The target was ribosomal protein S18-alanine N-acetyltransferase from Kordiimonas, or possibly one domain of it.

Target sequence: MLTIMKMTDVPDDSVLDLLATIHAQAFAQQGDRAWRADEFLSLVEMPGAGVLLAVVQEEMAGFLLYRSAADEAELITIAVLPNQQGKRIALKLITDMRDRLGAMNVARVFLEVREDNERAIKLYKGIGFEITGKRPRYYQTQSGKLVDALCLCLILNNPSHAKEK

Starting nanobody, numbered sequentially along the chain: DVQLVESGGGLVQPGGSLRLSCAASESLDNINTLAWYRQGPGEQRELVAVIWLNGVTFYADSVKGRFTISRDNAKNMVYLLMSNLRPEDTAVYYCNRSRRSPWGQGTQVTVSS

Predicted complex (target, then binder):
Amino acid sequence: MLTIMKMTDVPDDSVLDLLATIHAQAFAQQGDRAWRADEFLSLVEMPGAGVLLAVVQEEMAGFLLYRSAADEAELITIAVLPNQQGKRIALKLITDMRDRLGAMNVARVFLEVREDNERAIKLYKGIGFEITGKRPRYYQTQSGKLVDALCLCLILNNPSHAKEK
Amino acid sequence: DVQLVESGGGLVQPGGSLRLSCAASESLDNINTLAWYRQGPGEQRELVAVIWLNGVTFYADSVKGRFTISRDNAKNMVYLLMSNLRPEDTAVYYCNRSRRSPWGQGTQVTVSS
């Protein structure tokens, strides 16, 4: 059984080490820089930060880190352990974030993704994210190749609730 | 302030098993997460396993399926049951709740082929 749990306060350092470990494992095969536990500490201490943890059969499987401010939010990073991929964990994490942010009256969620990450782009578009911009040569791969970042946005308005007259 | 003392290390043959213990000086009921770390010769300290108060766990990929973390809050104990040990598991093992807390002396595990 897959469940999503939200961290409710600043975590113990062992949880920060865990986030760093999951991130490193999830991003190693693409050559992306692994974020350190002290970087996660800085992020989770920001006002409006939230961390969702994915649990499969009582074992940690992945996480999502977001930040909200006013009516906007940003999906900062999402990581799923390699041996847990293909089980719709990323979809469940993003859907849970979307529902929570909607309940907080967030109107828009933003993210950035490497333009060559076709799998992630397909997932985000399937959820309803649309491309709104591009940051040229934003990422550098281990081979030295520069890759653009796509900027995506998800609108959380429900037109059925926007009845004004 | 919680003090954590590791024990149960030793010399073991490859394929063998060992159970590490971590004794807490105070109740674990208010400690949400507890973890085992290890540091091999010339290596950085690395996370091995985490256990939450609600029983959720995490294992580093290198030990998953072979190691089991558990906690007994009534006895103020955390355990690491290690099975099918390999030479690369040779390390000093530490129990901690926060890396901002002082590290204990650890307990040495040596897997000798």

None of these binders was made or tested, so every structure and binding effect is a prediction.

## Step 1: F58I

With F58I, predicted binding deteriorated sharply versus the parent, the best design so far. The binder's Phe58, in CDR2, had rested against target Leu18, Thr21 and Met60. Isoleucine is also hydrophobic, but its smaller, branched side chain probably could not cover this patch as the ring did. The variant had no reliable pose and was dropped.

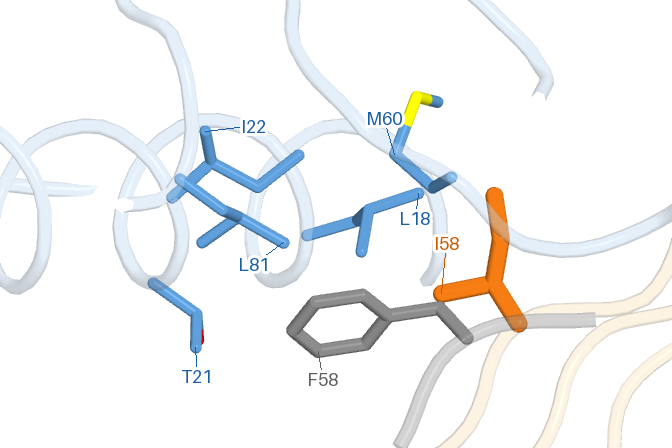
F58I, with the old side chain gray, the new one orange, and target Leu18, Thr21, Ile22, Met60 and Leu81 blue. Here and below, any dashes link polar atoms that lie close in one sampled model; only those that persist from model to model count as bonds in the text.

## Step 2: T57N+S98R+R99N

As a result of T57N+S98R+R99N, predicted affinity fell, and the parent was kept. The binder's Thr57 had formed backbone hydrogen bonds with target Glu58 and Met60. In CDR3, Ser98 and Arg99 had hydrogen-bonded to target Asp13, and Arg99 had a salt bridge to Asp17. Asparagine cannot supply that charge, but with an uncertain pose and three simultaneous mutations, none could be blamed alone.

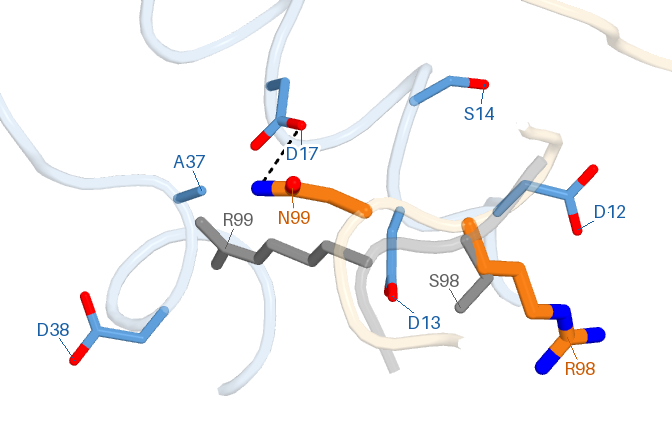
S98R+R99N near target Asp12, Asp13, Ser14 and Asp17.

## Step 3: V56K

The modelled interaction between the target and the V56K variant suffered badly. Val56, in the binder's CDR2, had lain against target Val55 and Met60. A long, charged lysine likely suited these nonpolar neighbours poorly, although the variant could not be placed with confidence. Valine stayed.

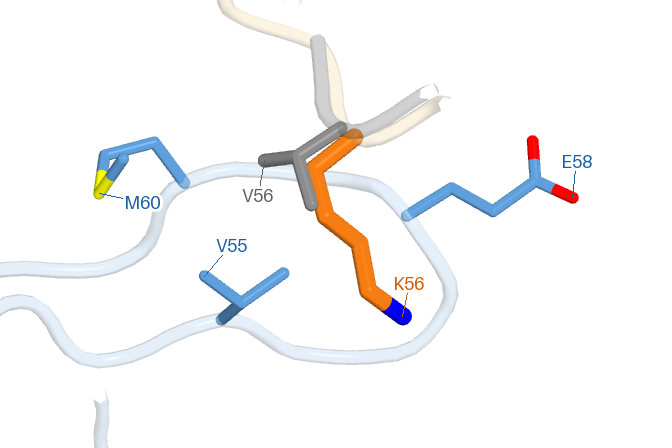
V56K beside target Val55, Glu58 and Met60.

## Step 4: W52I

With W52I, predicted binding improved over the parent. The bulky Trp52 in CDR2 had contacted target Met5, Val15, Leu18 and Met60, whereas isoleucine only grazed target Leu18, Leu53 and Met60. Elsewhere, the binder's Arg97 gained a backbone hydrogen bond with target Ser14, and its Thr33 exchanged hydrogen bonds to Asp12 and Ser14 for packing against Ser14.

The lighter contact at position 52 does not itself explain the gain; perhaps a smaller side chain let the surrounding loops settle better. This variant became the parent.

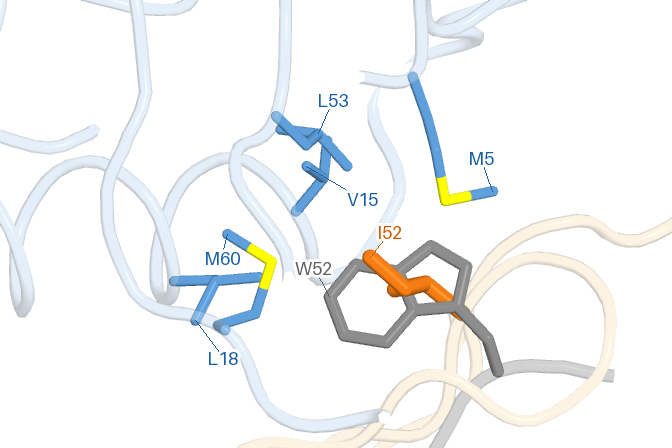
W52I among target Met5, Val15, Leu18, Leu53 and Met60.

## Step 5: T33V

As a result of T33V, much of the computed affinity was lost. Thr33, in CDR1, had packed against target Ser14 and Val15. Valine has nearly the same shape but a methyl in place of the hydroxyl, which suggests that polarity mattered here. No dependable pose emerged to confirm this, and the mutation was discarded.

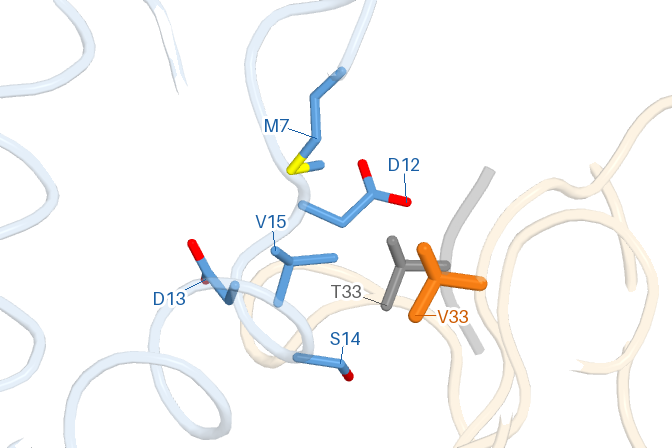
T33V near target Asp12, Ser14 and Val15.

## Step 6: F58M

The predicted interaction with the F58M variant suffered heavily, leaving the parent unchanged. The binder's Phe58 had been sitting against target Leu18, Thr21, Met60 and Leu81. Methionine gave no trustworthy pose, and its flexible chain was probably a poor substitute for a flat, rigid ring.

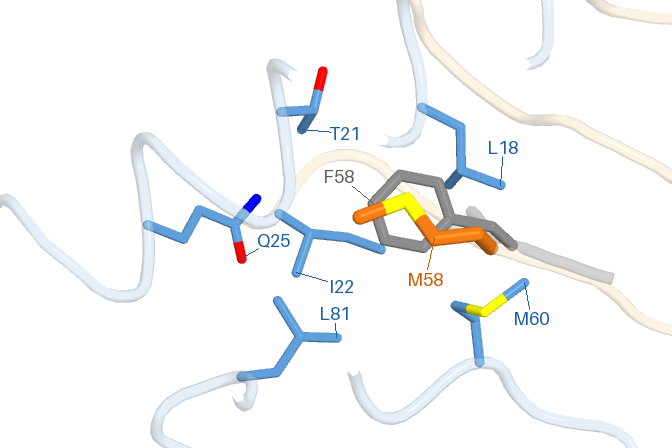
F58M with target Leu18, Thr21, Met60 and Leu81.

## Step 7: I52Y

With I52Y, modelled binding deteriorated versus the parent. Where the binder's Ile52 had made only glancing contact, tyrosine pressed against target Val15, Leu53 and Met60, but the binder's Val50 lost its packing with target Leu18. Like tryptophan before it, the ring may have made its own contacts at the expense of the surrounding fit. Ile52 was retained.

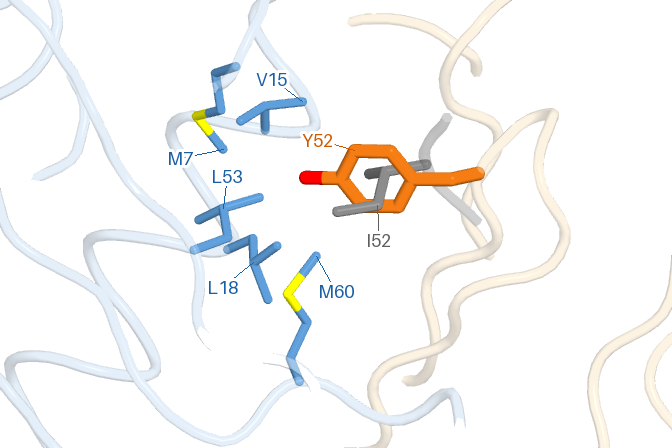
I52Y among target Val15, Leu18, Leu53 and Met60.

## Step 8: V56R

As a result of V56R, predicted affinity dropped steeply. The binder's Val56 had nestled against target Met5, Val55 and Met60, while the arginine variant had no well-defined placement and was set aside. Together with V56K, this suggested that the patch disfavors long, positive side chains, even with target Glu58 nearby.

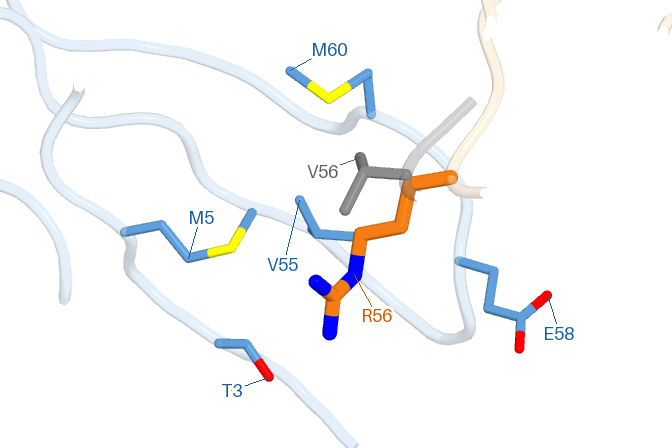
V56R beside target Met5, Val55, Glu58 and Met60.

## Step 9: I52W+R99I+R100D

The computed interaction with the I52W+R99I+R100D variant suffered greatly, and the parent stood. The binder's Arg99 had contacted target Ala37 and formed a salt bridge with Asp17, while Ile52 and Arg100 had touched the target only lightly. The mutations restored a bulky ring and made CDR3 more negative beside an acidic surface. Either could have hurt, but they were not separated and the pose was unreliable.

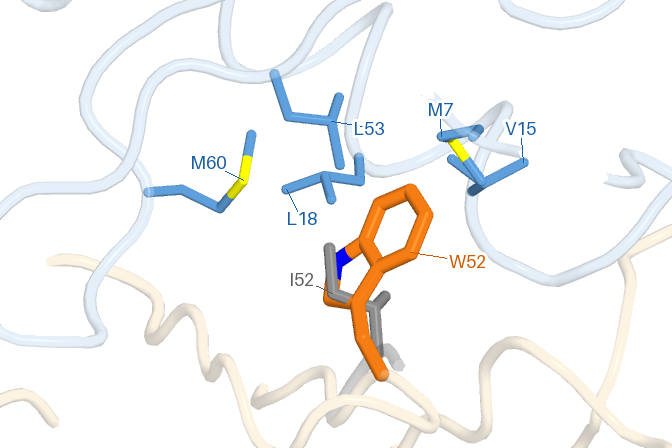
I52W, with the variant laid onto the earlier design's pose, near target Val15, Leu18, Leu53 and Met60.

## Step 10: A35Y+T57V+S98G

With A35Y+T57V+S98G, predicted binding improved over the parent. Ala35, in CDR1, had scarcely reached target Ser14. Tyrosine packed against target Ser14, Asp17 and Leu18 and hydrogen-bonded to the backbone of Ser14 and Leu18. The binder's Val57 kept the main-chain hydrogen bonds with target Glu58 and Met60 and added packing against Glu59.

Gly98, like the serine it replaced, made little contact, and the binder's Arg97 lost its backbone bond to target Ser14. Filling the space beside the target helix with tyrosine is a plausible source of the gain, but this step did not isolate it. All three mutations entered the parent.

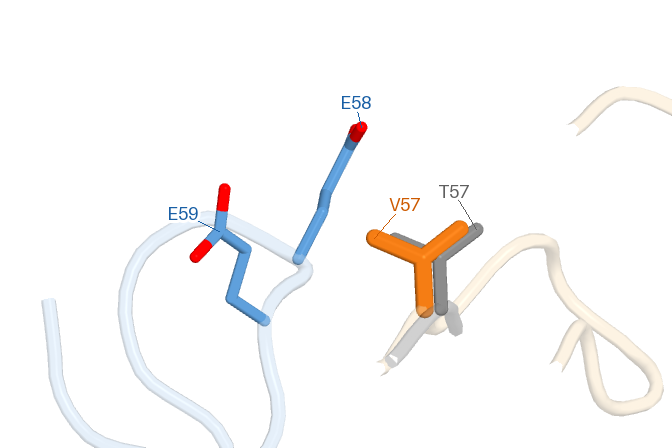
T57V alongside target Glu58 and Glu59.

## Step 11: T33V

As a result of T33V in this new parent, expected affinity declined. The binder's Thr33 had only brushed target Ser14, and valine packed against it more fully, so the contacts do not explain the loss. As in step 5, a hydroxyl may have suited the polar surroundings better than a methyl. Threonine was kept.

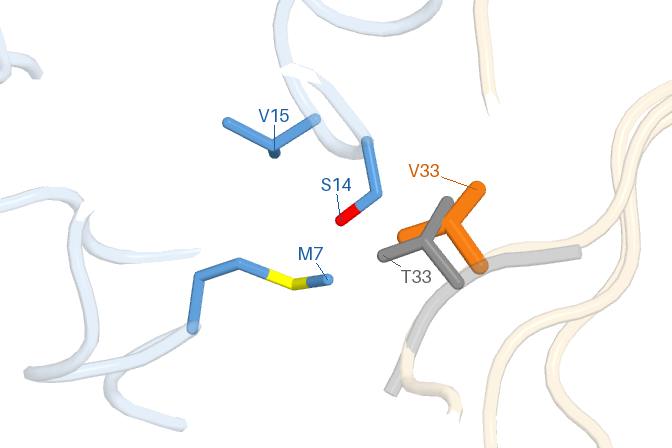
T33V near target Met7, Ser14 and Val15.

## Step 12: F58T

The modelled interaction with the F58T variant suffered severely. The binder's Phe58 had spanned target Leu18, Thr21, Ile22, Met60 and Leu81, but threonine held no consistent contact, and the binder shifted. Its Asn32 picked up target Met5, Lys6 and Thr8, while its Tyr35 lost the hydrogen bonds to the target backbone and the packing against Asp17. The ring thus appeared to help position the whole nanobody, and it stayed.

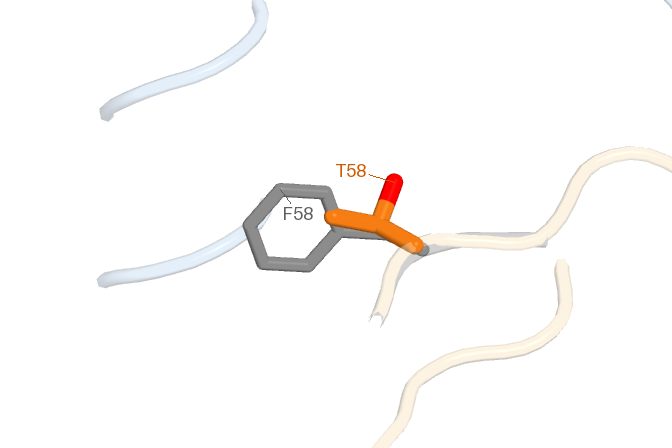
F58T, with the old binder laid onto the new pose and no target residue close enough to be drawn.

## Step 13: V56G+F58Y+R100Q

With V56G+F58Y+R100Q, predicted binding deteriorated versus the parent. Glycine gave up most of Val56's contact with target Val55 and Met60. Tyr58 kept the ring's packing, except against target Ile22, and added a hydrogen bond to Gln25. Gln100 replaced arginine's salt bridge to target Asp13 with a hydrogen bond and no longer reached Leu41.

Elsewhere, the binder's Ile52 gained packing with target Met60, and its Tyr37 lost packing with Asp17. Reduced nonpolar contact and charge pairing may have outweighed the additions, though each mutation's share was unknown. None was carried forward.

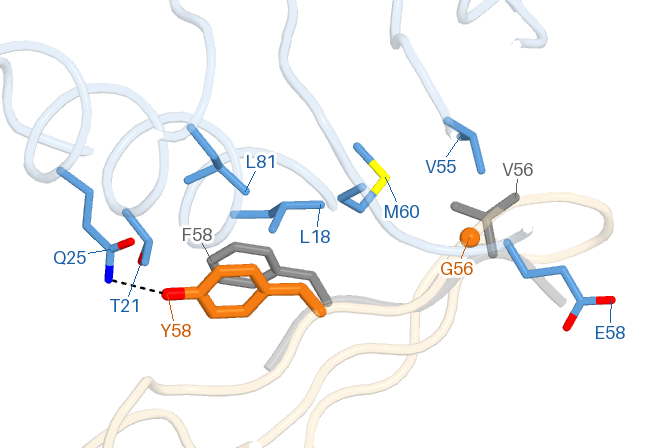
V56G+F58Y with target Leu18, Thr21, Gln25, Val55 and Met60.

## Step 14: Y35F+L53M+V56I

As a result of Y35F+L53M+V56I, computed affinity fell far below that of the parent, which was retained. Lacking tyrosine's hydroxyl, the binder's Phe35 lost the hydrogen bonds to the backbone of target Ser14 and Leu18 and kept only its packing against Ser14. In CDR2, Met53 lost leucine's faint contact with target Met5, while Ile56 kept valine's partners and added Met5. The missing hydroxyl was the likeliest cause, although Y35F was never tried alone.

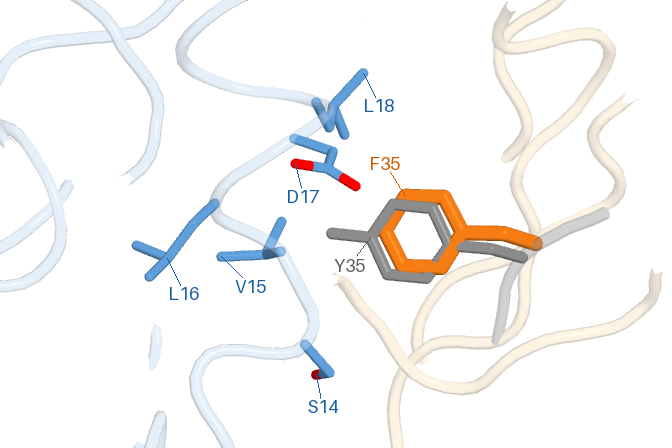
Y35F beside target Ser14, Asp17 and Leu18.

## Step 15: L53E

The predicted interaction between the target and the L53E variant benefited. The binder's Leu53 had only skimmed target Met5. Glutamate lay against target Met5, Met7 and Thr8 and hydrogen-bonded to both the backbone and side chain of Thr8. The binder's Asn32 also gained packing and a hydrogen bond with target Asp9.

Glutamate can pack with its carbon stem while its tip accepts hydrogen bonds. Here that apparently outweighed the like charge of nearby Asp9, and the variant became the parent.

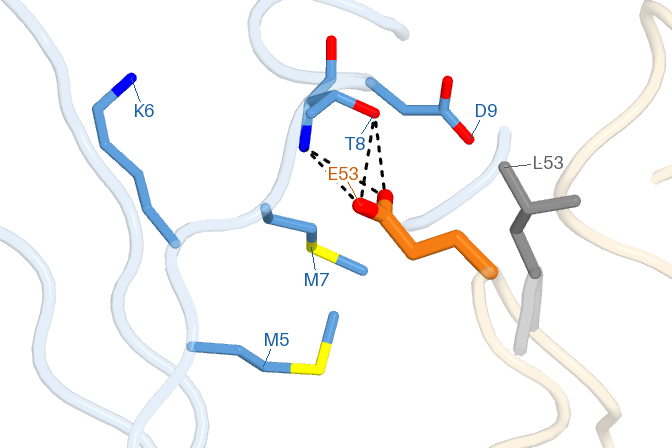
L53E alongside target Met5, Met7, Thr8 and Asp9.

## Step 16: F58Q

With F58Q, modelled binding deteriorated drastically versus the parent. The binder's Phe58 had still covered target Leu18, Thr21, Ile22, Met60 and Leu81, a largely nonpolar patch that a flexible amide probably matched poorly. The variant yielded no convincing pose and was dropped.

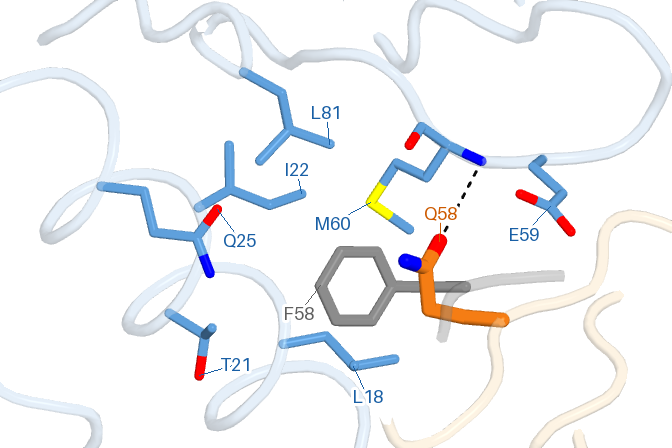
F58Q with target Leu18, Thr21, Ile22, Met60 and Leu81.

## The final design

The best design was the step 15 variant, carrying A35Y+W52I+L53E+T57V+S98G. It was predicted to bind far better than the starting nanobody, with a confidently modelled interface.

Final sequence: DVQLVESGGGLVQPGGSLRLSCAASESLDNINTLYWYRQGPGEQRELVAVIIENGVVFYADSVKGRFTISRDNAKNMVYLLMSNLRPEDTAVYYCNRGRRSPWGQGTQVTVSS

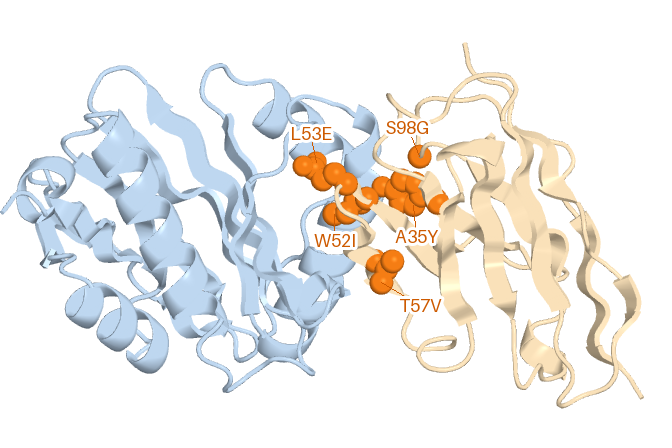
The final complex, with the target pale blue, the binder pale orange and the side chains that differ from the start as orange spheres.

## What the predictions favor

The predictions favor a hydrophobic centre built on the binder's Phe58, facing target Leu18, Thr21, Ile22, Met60 and Leu81. Every nonaromatic replacement did far worse, while tyrosine kept most contacts but appeared only in a losing combination. Around that ring, they favor compact nonpolar side chains: Val56 against target Val55 and Met60, and Val50 and Ile52 against Leu18. The binder's Val57 pairs its backbone with target Glu58 and Met60.

Beyond the centre, the favored contacts are more polar. The binder's Tyr35 offers its hydroxyl to the backbone of the target helix, Thr33 sits against target Ser14, and Glu53 and Asn32 hydrogen-bond to target Thr8 and Asp9, respectively. On the acidic surface, target Asp17 meets the binder's Tyr37 and Arg99, Asp12 and Asp13 meet its Arg100, and Glu59 meets its Lys64.

The predictions argue against removing the ring at binder position 58, placing lysine or arginine at 56, putting a large aromatic at 52, or exchanging Thr33 for valine. More tentatively, since these mutations came only in combinations, they also favor keeping the Tyr35 hydroxyl and the positive charges at 99 and 100.